# Side-chain requirements for a nanobody against the protease Prp

The site addressed on the ribosomal processing cysteine protease Prp from Acidaminococcaceae poses a problem of mixed chemistry. A helix presents a tyrosine between glutamates, while the neighboring strands and loops carry both positive and negative charges. A binder has to cover the nonpolar surface without stripping water from charged groups that it cannot pair.

Target sequence: MITIDLYRNHKGEITGFRSQGHAGDAPAGESVICAWVSAATQMALVGLEQQLKYPVDYQVDQDKGVLQVTLQRTPDIKTQTLLGSMETVLYQLAEQCPQDVRIREHGGEMNV

Starting nanobody (VHH) sequence: EVQLVESGGGLVQAGGSLRLSCVASGIDANLDKVAWYRQPPGNERDWVATIFGKYINDADSVKGRFTVSRDNAKNTLYLQMNSLEPEDTATYYCWDRGEYIWGQGTLVTVSS

The two are predicted to dock like this:
């Protein structure tokens, strides 16, 4: 089971994400589902860090299949285009393969 | 523009049941990408359940007790809550991920 955690601020904007785990019983790197998750999350990270040069904090643990990314500045339309596209692909994958991919949502304070 | 209105909250004894409703209105209102969140008194907002297309997932804390569903003809999102516990006491919100719009909330109080 791959677990995706999506973190949001009080406006519902994505401020970070964490991907962890492995799909099915296949070893790491041998699952098509793991490859799709990695492509979506890596594309988002590359887009943020290299294309936008947006400040992010990220941590990788290849042995445990963990990638965690956190925005270090207020979200904008560019970051939300990348992260919104990532989450849409991940939700579509979870819809198709609910035994392999699970998505959890985390919110912040309610807006005042 | 889209508006969300929750209803169905109230006071219920532990072990009881409630059904919450969230009606979406406005031009192009739909419930394709929606979620339930809750905010216990004095605590942060917690994710409860998500609908994205055909994908449905819920938090481990409510799994097996809460059921999310929708009626697209009525633009209404439902949350059926069974086997309620005092820890389920919270203000419950529906959220439209596509429009980044929150409802105003409906209070659920579970007494022991």
């Amino acid at each position: 089971m791959i677990t995706i955690d999506l973190y949001r601020n009080h406006k519902g904007e994505i401020t970070g994400f964490r991907s962890q785990g492995h799909a099915g019983d296949a070893p790491a790197g041998e699952s098509v589902i793991c490859a799709w998750v990695s492509a979506a999350t890596q594309m988002a990270l590359v887009g943020l860090e290299q294309q936008l040069k947006y400040p992010v904090d990220y941590q990788v643990d290849q042995d445990k299949g963990v990638l965690q990314v956190t925005l270090q500045r207020t979200p904008d339309i560019k970051t939300q285009t990348l992260l919104g596209s990532m989450e849409t692909v991940l939700y579509q994958l979870a819809e198709q393969c609910p035994q392999d991919v699970r998505i959890r949502e985390h919110g912040g304070e309610m807006n005042v | 523009e889209v508006q969300l209105v929750e209803s169905g909250g109230g006071l219920v004894q532990a072990g009881g049941s409630l059904r919450l409703s969230c009606v979406a209105s406005g031009i192009d209102a739909n419930l394709d990408k929606v979620a339930w969140y809750r905010q216990p008194p004095g605590n942060e907002r917690d994710w409860v359940a998500t609908i994205f297309g055909k994908y449905i997932n819920d938090a481990d804390s409510v799994k097996g007790r809460f059921t999310v569903s929708r009626d697209n003809a009525k633009n209404t999102l439902y949350l059926q809550m069974n086997s309620l516990e005092p820890e389920d006491t919270a203000t419950y919100y529906c959220w439209d991920r596509g429009e980044y719009i929150w409802g105003q909330g409906t209070l659920v109080t579970v007494s022991s």

All structures and changes in binding described here are computed, and none has been checked by experiment. Residues are numbered sequentially along each chain, not by an antibody scheme. Each mutant is made from, and compared with, the best design so far, called the baseline.

## 1. F52L

F52, in the binder's CDR2, rests against T88 and Y91 of the target helix. The leucine mutant's predicted binding is weaker than that of the baseline. No reliable pose emerges, so a need for a flat ring here is only an inference.

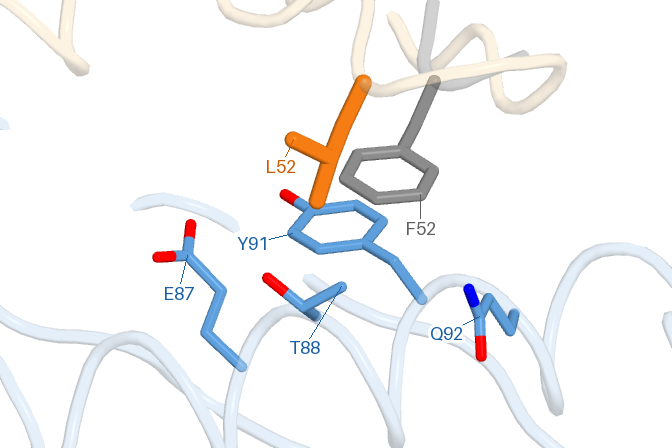
F52L near target E87, T88, Y91 and Q92, with the old side chain gray, the new one orange and target residues blue. In every panel, a dashed line is a polar contact in that particular model; only those that persist from model to model count as bonds in the text.

## 2. R97H

In CDR3, R97 forms a salt bridge with target E87 and touches Y91, but lies near the like charge of target R8. With R97H, the binder likely ranks alongside the baseline, and R97 stays. Histidine hydrogen-bonds to E87 and still meets Y91, while binder F52 shifts from target T88 to Q92. Reduced repulsion may offset the lost salt bridge.

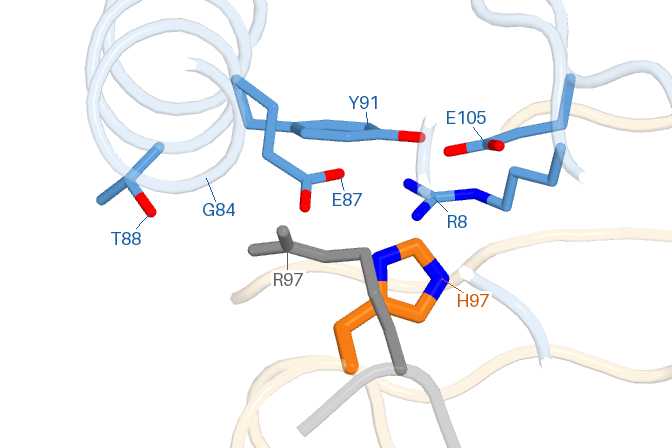
R97H with target R8, E87, Y91 and nearby residues.

## 3. Y100I

Y100 in CDR3 only grazes target G12 and Q80. Y100I has no appreciable effect on predicted binding and is not kept. Isoleucine brushes target K11, and binder W102 gains a hydrogen bond to the backbone of target H10. One marginal contact appears to replace another.

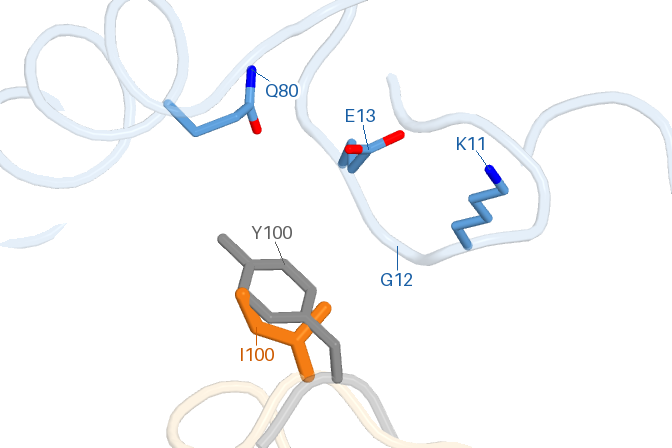
Y100I with target K11, G12, E13 and Q80.

## 4. F52Y + Y100F

This pair adds a hydroxyl to F52, which lies on target T88 and Y91, and removes one from Y100, at the fringe of target G12 and Q80. With both substitutions, predicted affinity rises, and the mutant becomes the baseline. Y52 lies against Y91, while F100 settles onto the target loop at K11, G12 and E13. Closer loop packing or a more polar ring beside the helix could be responsible, and this mutant does not separate them.

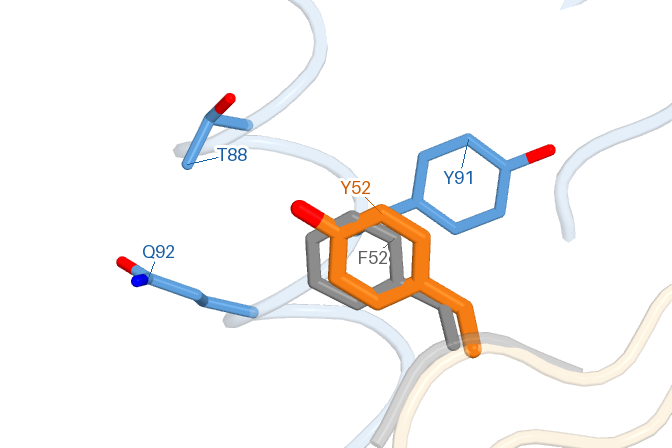
F52Y with target T88, Y91 and Q92.

## 5. R97N + F100L

In this baseline, R97 makes salt bridges with target E87 and E105, and F100 covers target K11 to E13. According to the model, R97N + F100L likely diminishes binding greatly. The mutant cannot be placed with confidence. Losing charge pairing and a ring together may leave CDR3 poorly anchored.

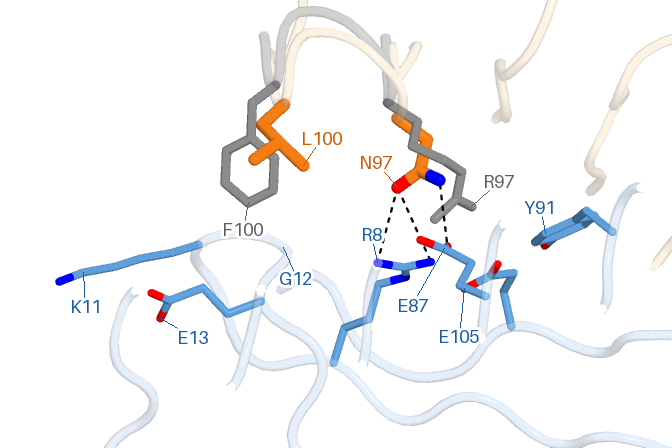
R97N + F100L with target R8, K11 to E13, E87, Y91 and E105.

## 6. Y55S + W95D

Y55 in CDR2 contacts target Y91, A94 and E95 and hydrogen-bonds to the I103 backbone, while W95 in CDR3 lies over target R8 and G12. If Y55S + W95D is introduced, binding is expected to weaken sharply. No dependable structure results, but both replacements are probably too small and polar to fill the space the rings vacate.

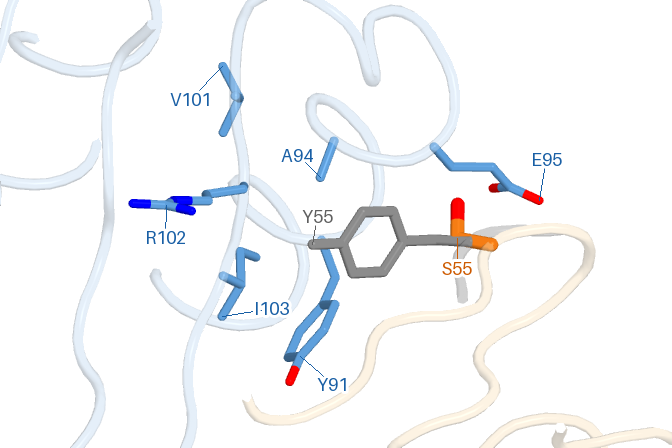
Y55S, laid onto the earlier design's pose, with target Y91, A94, E95 and V101 to I103.

## 7. Y52I + G53N

Y52 leans on target Y91, and its CDR2 neighbor G53 just reaches target E95. Modelled binding of Y52I + G53N is far weaker than that of the baseline, and its placement is uncertain. An aliphatic residue at 52 may fit poorly, as leucine seems to, or the turn may need the flexibility of glycine.

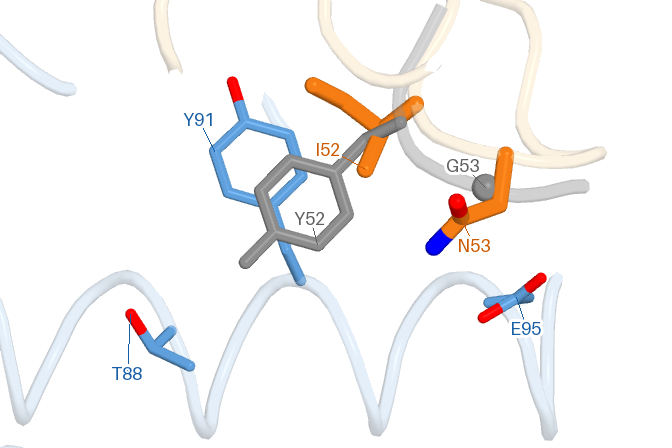
Y52I + G53N with target T88, Y91 and E95.

## 8. T50A + Y55T

T50 and Y55 of CDR2 both touch target Y91, with Y55 also linking to the target strand at I103. With T50A + Y55T, the binder likely ranks far below the baseline. There is no trustworthy pose to inspect, although shrinking both side chains would plausibly uncover Y91.

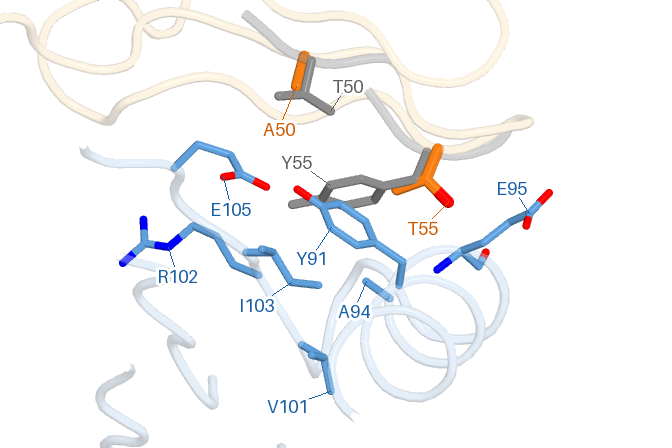
T50A + Y55T with target Y91, A94, E95, I103 and nearby residues.

## 9. Y55F

This substitution removes only the hydroxyl of Y55, the residue that hydrogen-bonds to the target's I103 backbone. Y55F weakens predicted binding. The ring still meets target Y91, A94 and E95, but the hydrogen bond is gone. Binder K54 also loses its backbone bond to E95, T50 leaves Y91 for target E105, and W47 moves along the target strand. The hydroxyl therefore seems to hold CDR2 in register.

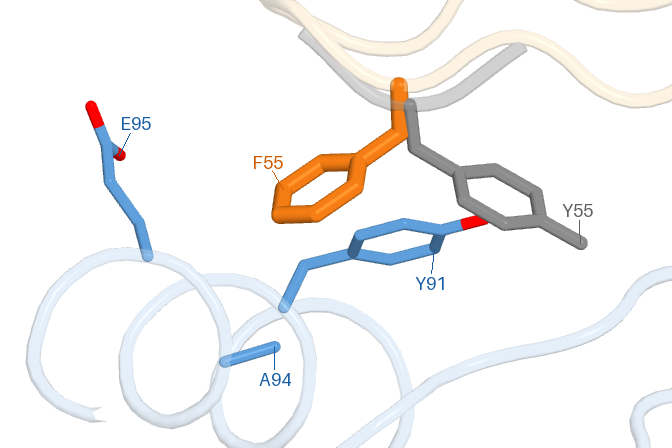
Y55F, with the old binder laid onto the new pose, beside target Y91, A94 and E95.

## 10. I56K + N57E

In CDR2, I56 has no persistent target contact, and N57 hydrogen-bonds to the backbone of target I103. With I56K + N57E, computed affinity rises, and both substitutions are carried forward. E57 trades the backbone bond for packing and a salt bridge with target R102, while K56 remains unengaged. The new charge pair is the likelier cause, though it is not tested alone.

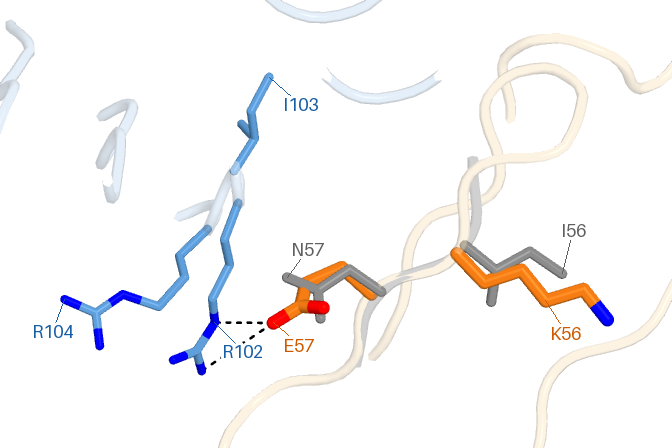
I56K + N57E with target R102, I103 and R104.

## 11. K54I

K54 in CDR2 lies against target E95 and hydrogen-bonds to it through the binder backbone. The model indicates that K54I likely diminishes binding. Isoleucine preserves both contacts, although binder R97 loses its salt bridge with target E105. The local contacts do not explain the result, but a positive charge near E95 may help.

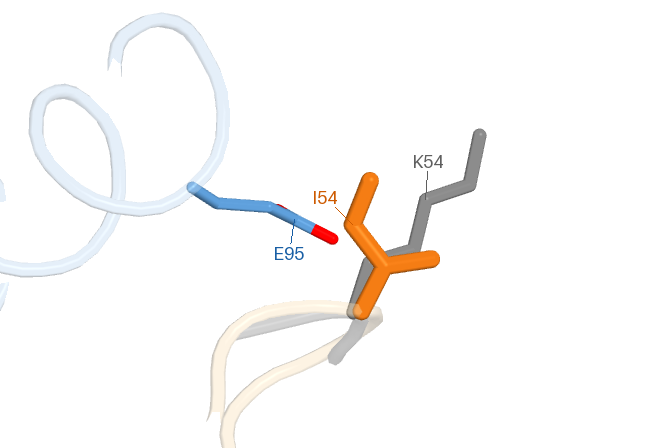
K54I beside target E95.

## 12. T50Y + Y55R

T50 borders target Y91, and Y55 spans the target helix and the I103 backbone. If T50Y + Y55R is introduced, binding is predicted to weaken greatly. The model finds no convincing arrangement. Tyrosine may crowd position 50, and flexible arginine may be a poor substitute for a rigid ring bearing a hydroxyl.

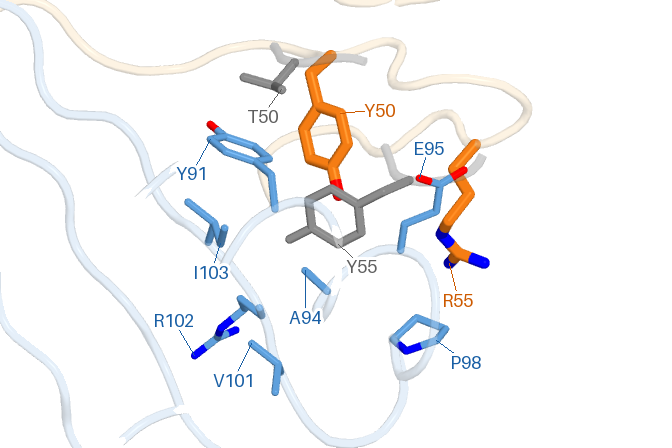
T50Y + Y55R with target Y91, A94, E95, P98 and V101 to I103.

## 13. F100Y

F100, here touching target G12 and E13, reverts to the original tyrosine. This mutant's predicted binding is on par with that of the baseline, which keeps F100. Y100 retains the G12 contact. Because the hydroxyl matters little here, F52Y is the more probable source of the gain in mutant 4.

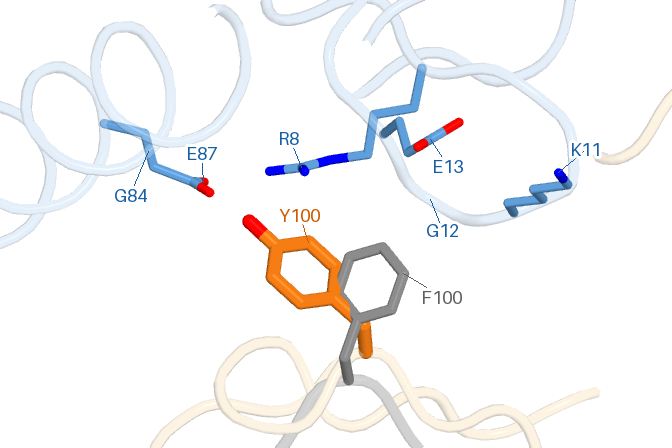
F100Y with target R8, K11 to E13, G84 and E87.

## 14. T50L

The small, polar T50 sits against target Y91. With T50L, the binder likely ranks below the baseline. Leucine still touches Y91, and the backbone of binder D58 gains a hydrogen bond to target R102, but binder R97 loses its pairing with target E105. The added bulk may displace neighboring contacts.

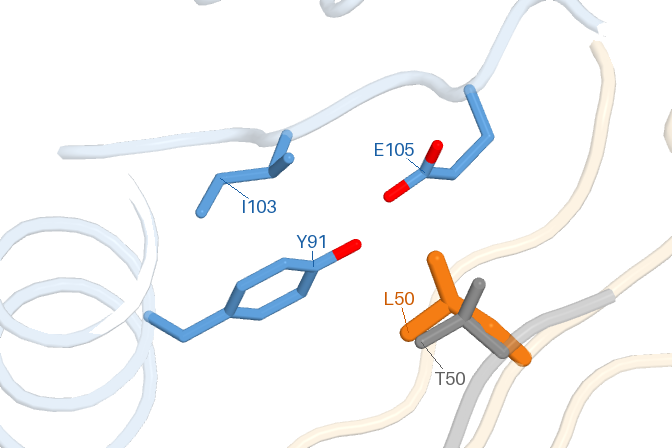
T50L with target Y91, I103 and E105.

## 15. Y52H + E57N

Y52 contacts target Y91 and Q92, and E57 pairs with target R102. Y52H + E57N weakens modelled binding. H52 keeps only Y91, and N57 returns to the target's I103 backbone. Binder W102 gains contact with target K11, while R97 loses target E105. The smaller ring and the missing salt bridges may each contribute.

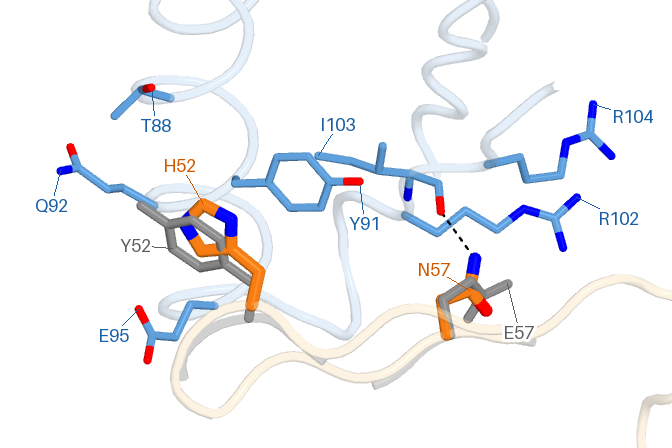
Y52H + E57N with target Y91, Q92, R102, I103 and nearby residues.

## 16. K33W

K33 in CDR1 makes no lasting contact with the target. With K33W, predicted affinity rises greatly, and this mutant becomes the baseline. W33 lies across E87, T88 and Y91 of the target helix, and binder W102 engages target K11. Binder R97 keeps its salt bridge with E87 but gives up its helix packing and its link to target E105. The broad indole probably covers this surface better than the arginine does.

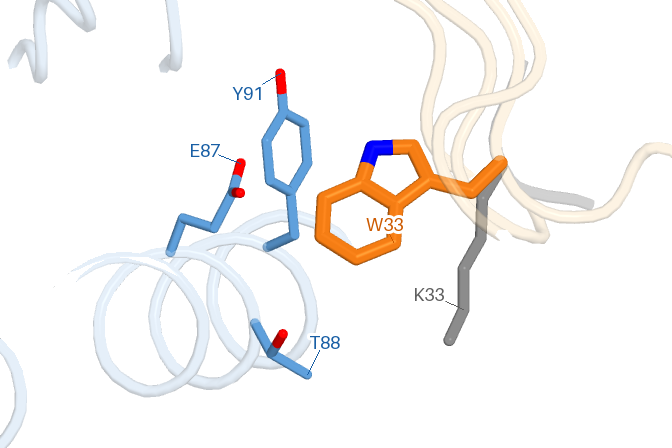
K33W with target E87, T88 and Y91.

## 17. Y55H + R97A

Y55 now touches target Y91, A94, E95 and P98 and bonds to the I103 backbone, while R97 pairs with target E87. By the model's account, Y55H + R97A likely diminishes binding severely. The pose is unresolved. Histidine may be too short to reach I103, and alanine offers E87 no polar partner.

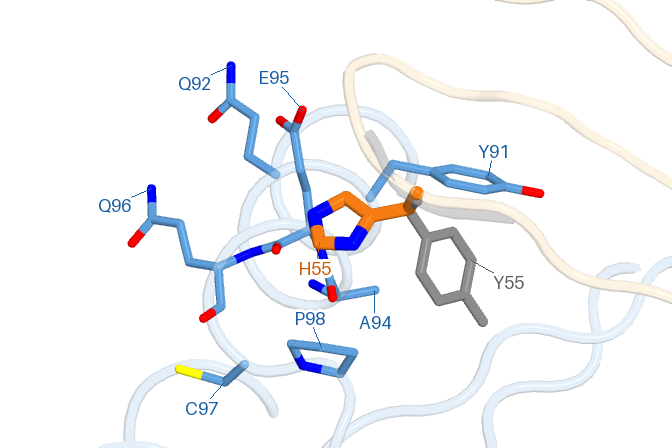
Y55H, laid onto the earlier design's pose, with target Y91, Q92 and A94 to P98.

## 18. W33R + W95Y

W33 covers target E87, T88 and Y91, and W95 rests on target R8 and G12. If W33R + W95Y is introduced, binding is expected to weaken greatly. R33 finds no stable partner, and binder R97 moves against R8 and Y91. Y95 hydrogen-bonds to the target backbone at K11 and G12 but leaves R8. The new polar contacts apparently cannot repay the lost tryptophan packing.

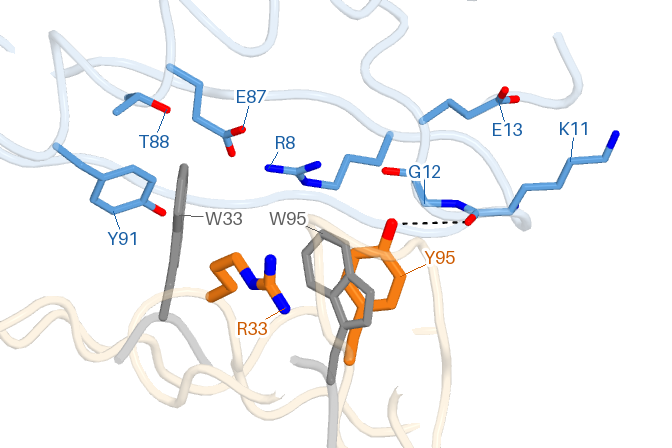
W33R + W95Y with target R8, K11 to E13, E87, T88 and Y91.

## 19. E57Y + W95Y

E57 forms the salt bridge with target R102, and W95 lies against target R8 and G12. Computed binding of E57Y + W95Y is far weaker than that of the baseline. No credible pose is obtained, and the cost could come from the lost charge pair, the smaller ring at 95, or both.

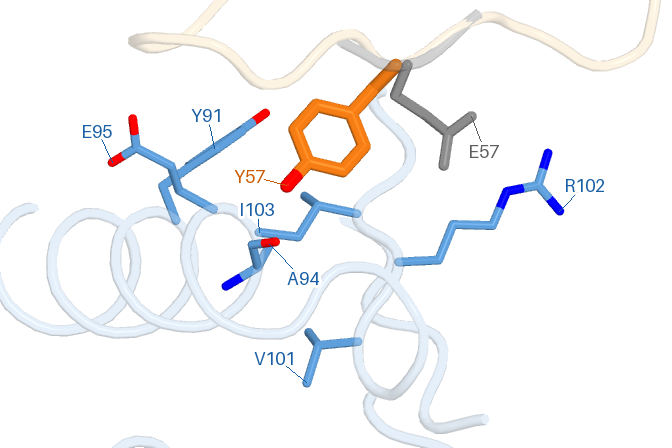
E57Y, laid onto the earlier design's pose, with target Y91, A94, E95 and V101 to I103.

## What this target wants from a binder

The best design is mutant 16, which carries K33W + F52Y + I56K + N57E + Y100F. It is predicted to bind far better than the starting nanobody, and its interface is modelled with confidence.

Final sequence: EVQLVESGGGLVQAGGSLRLSCVASGIDANLDWVAWYRQPPGNERDWVATIYGKYKEDADSVKGRFTVSRDNAKNTLYLQMNSLEPEDTATYYCWDRGEFIWGQGTLVTVSS

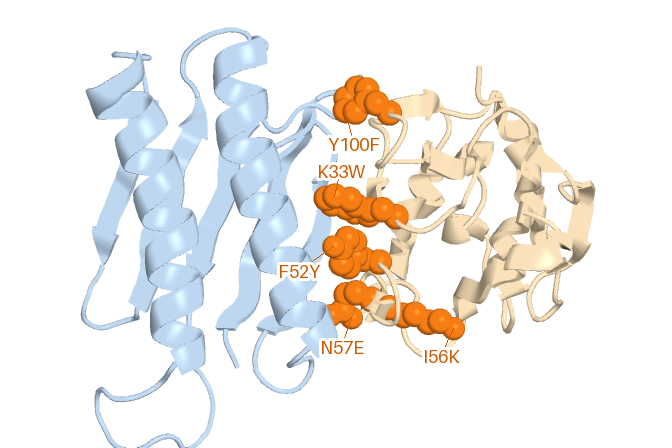
The final complex, with the target pale blue, the binder pale orange and side chains that differ from the start as orange spheres.

The predictions favor an aromatic cluster around target Y91: tryptophan at binder position 33, tyrosines at 52 and 55, and a compact threonine at 50. The clearest single-substitution evidence supports W33 and the hydroxyl of Y55, which reaches the target's I103 backbone.

Around this cluster, they favor complementary charges, with binder E57 at target R102, K54 near target E95, and R97 at target E87, where histidine also serves in the starting design. On the target's R8 to E13 segment, they favor keeping binder W95, although it is only ever changed alongside another residue. Binder position 100 is more tolerant. The framework adds W47 against target R104 and E105, D60 paired with target R102, and W102 on target K11.

The predictions disfavor aliphatic residues at binder position 52, added bulk at 50, isoleucine at 54 and every tested replacement of Y55. They also disfavor paired substitutions that remove an aromatic contact and a salt bridge together.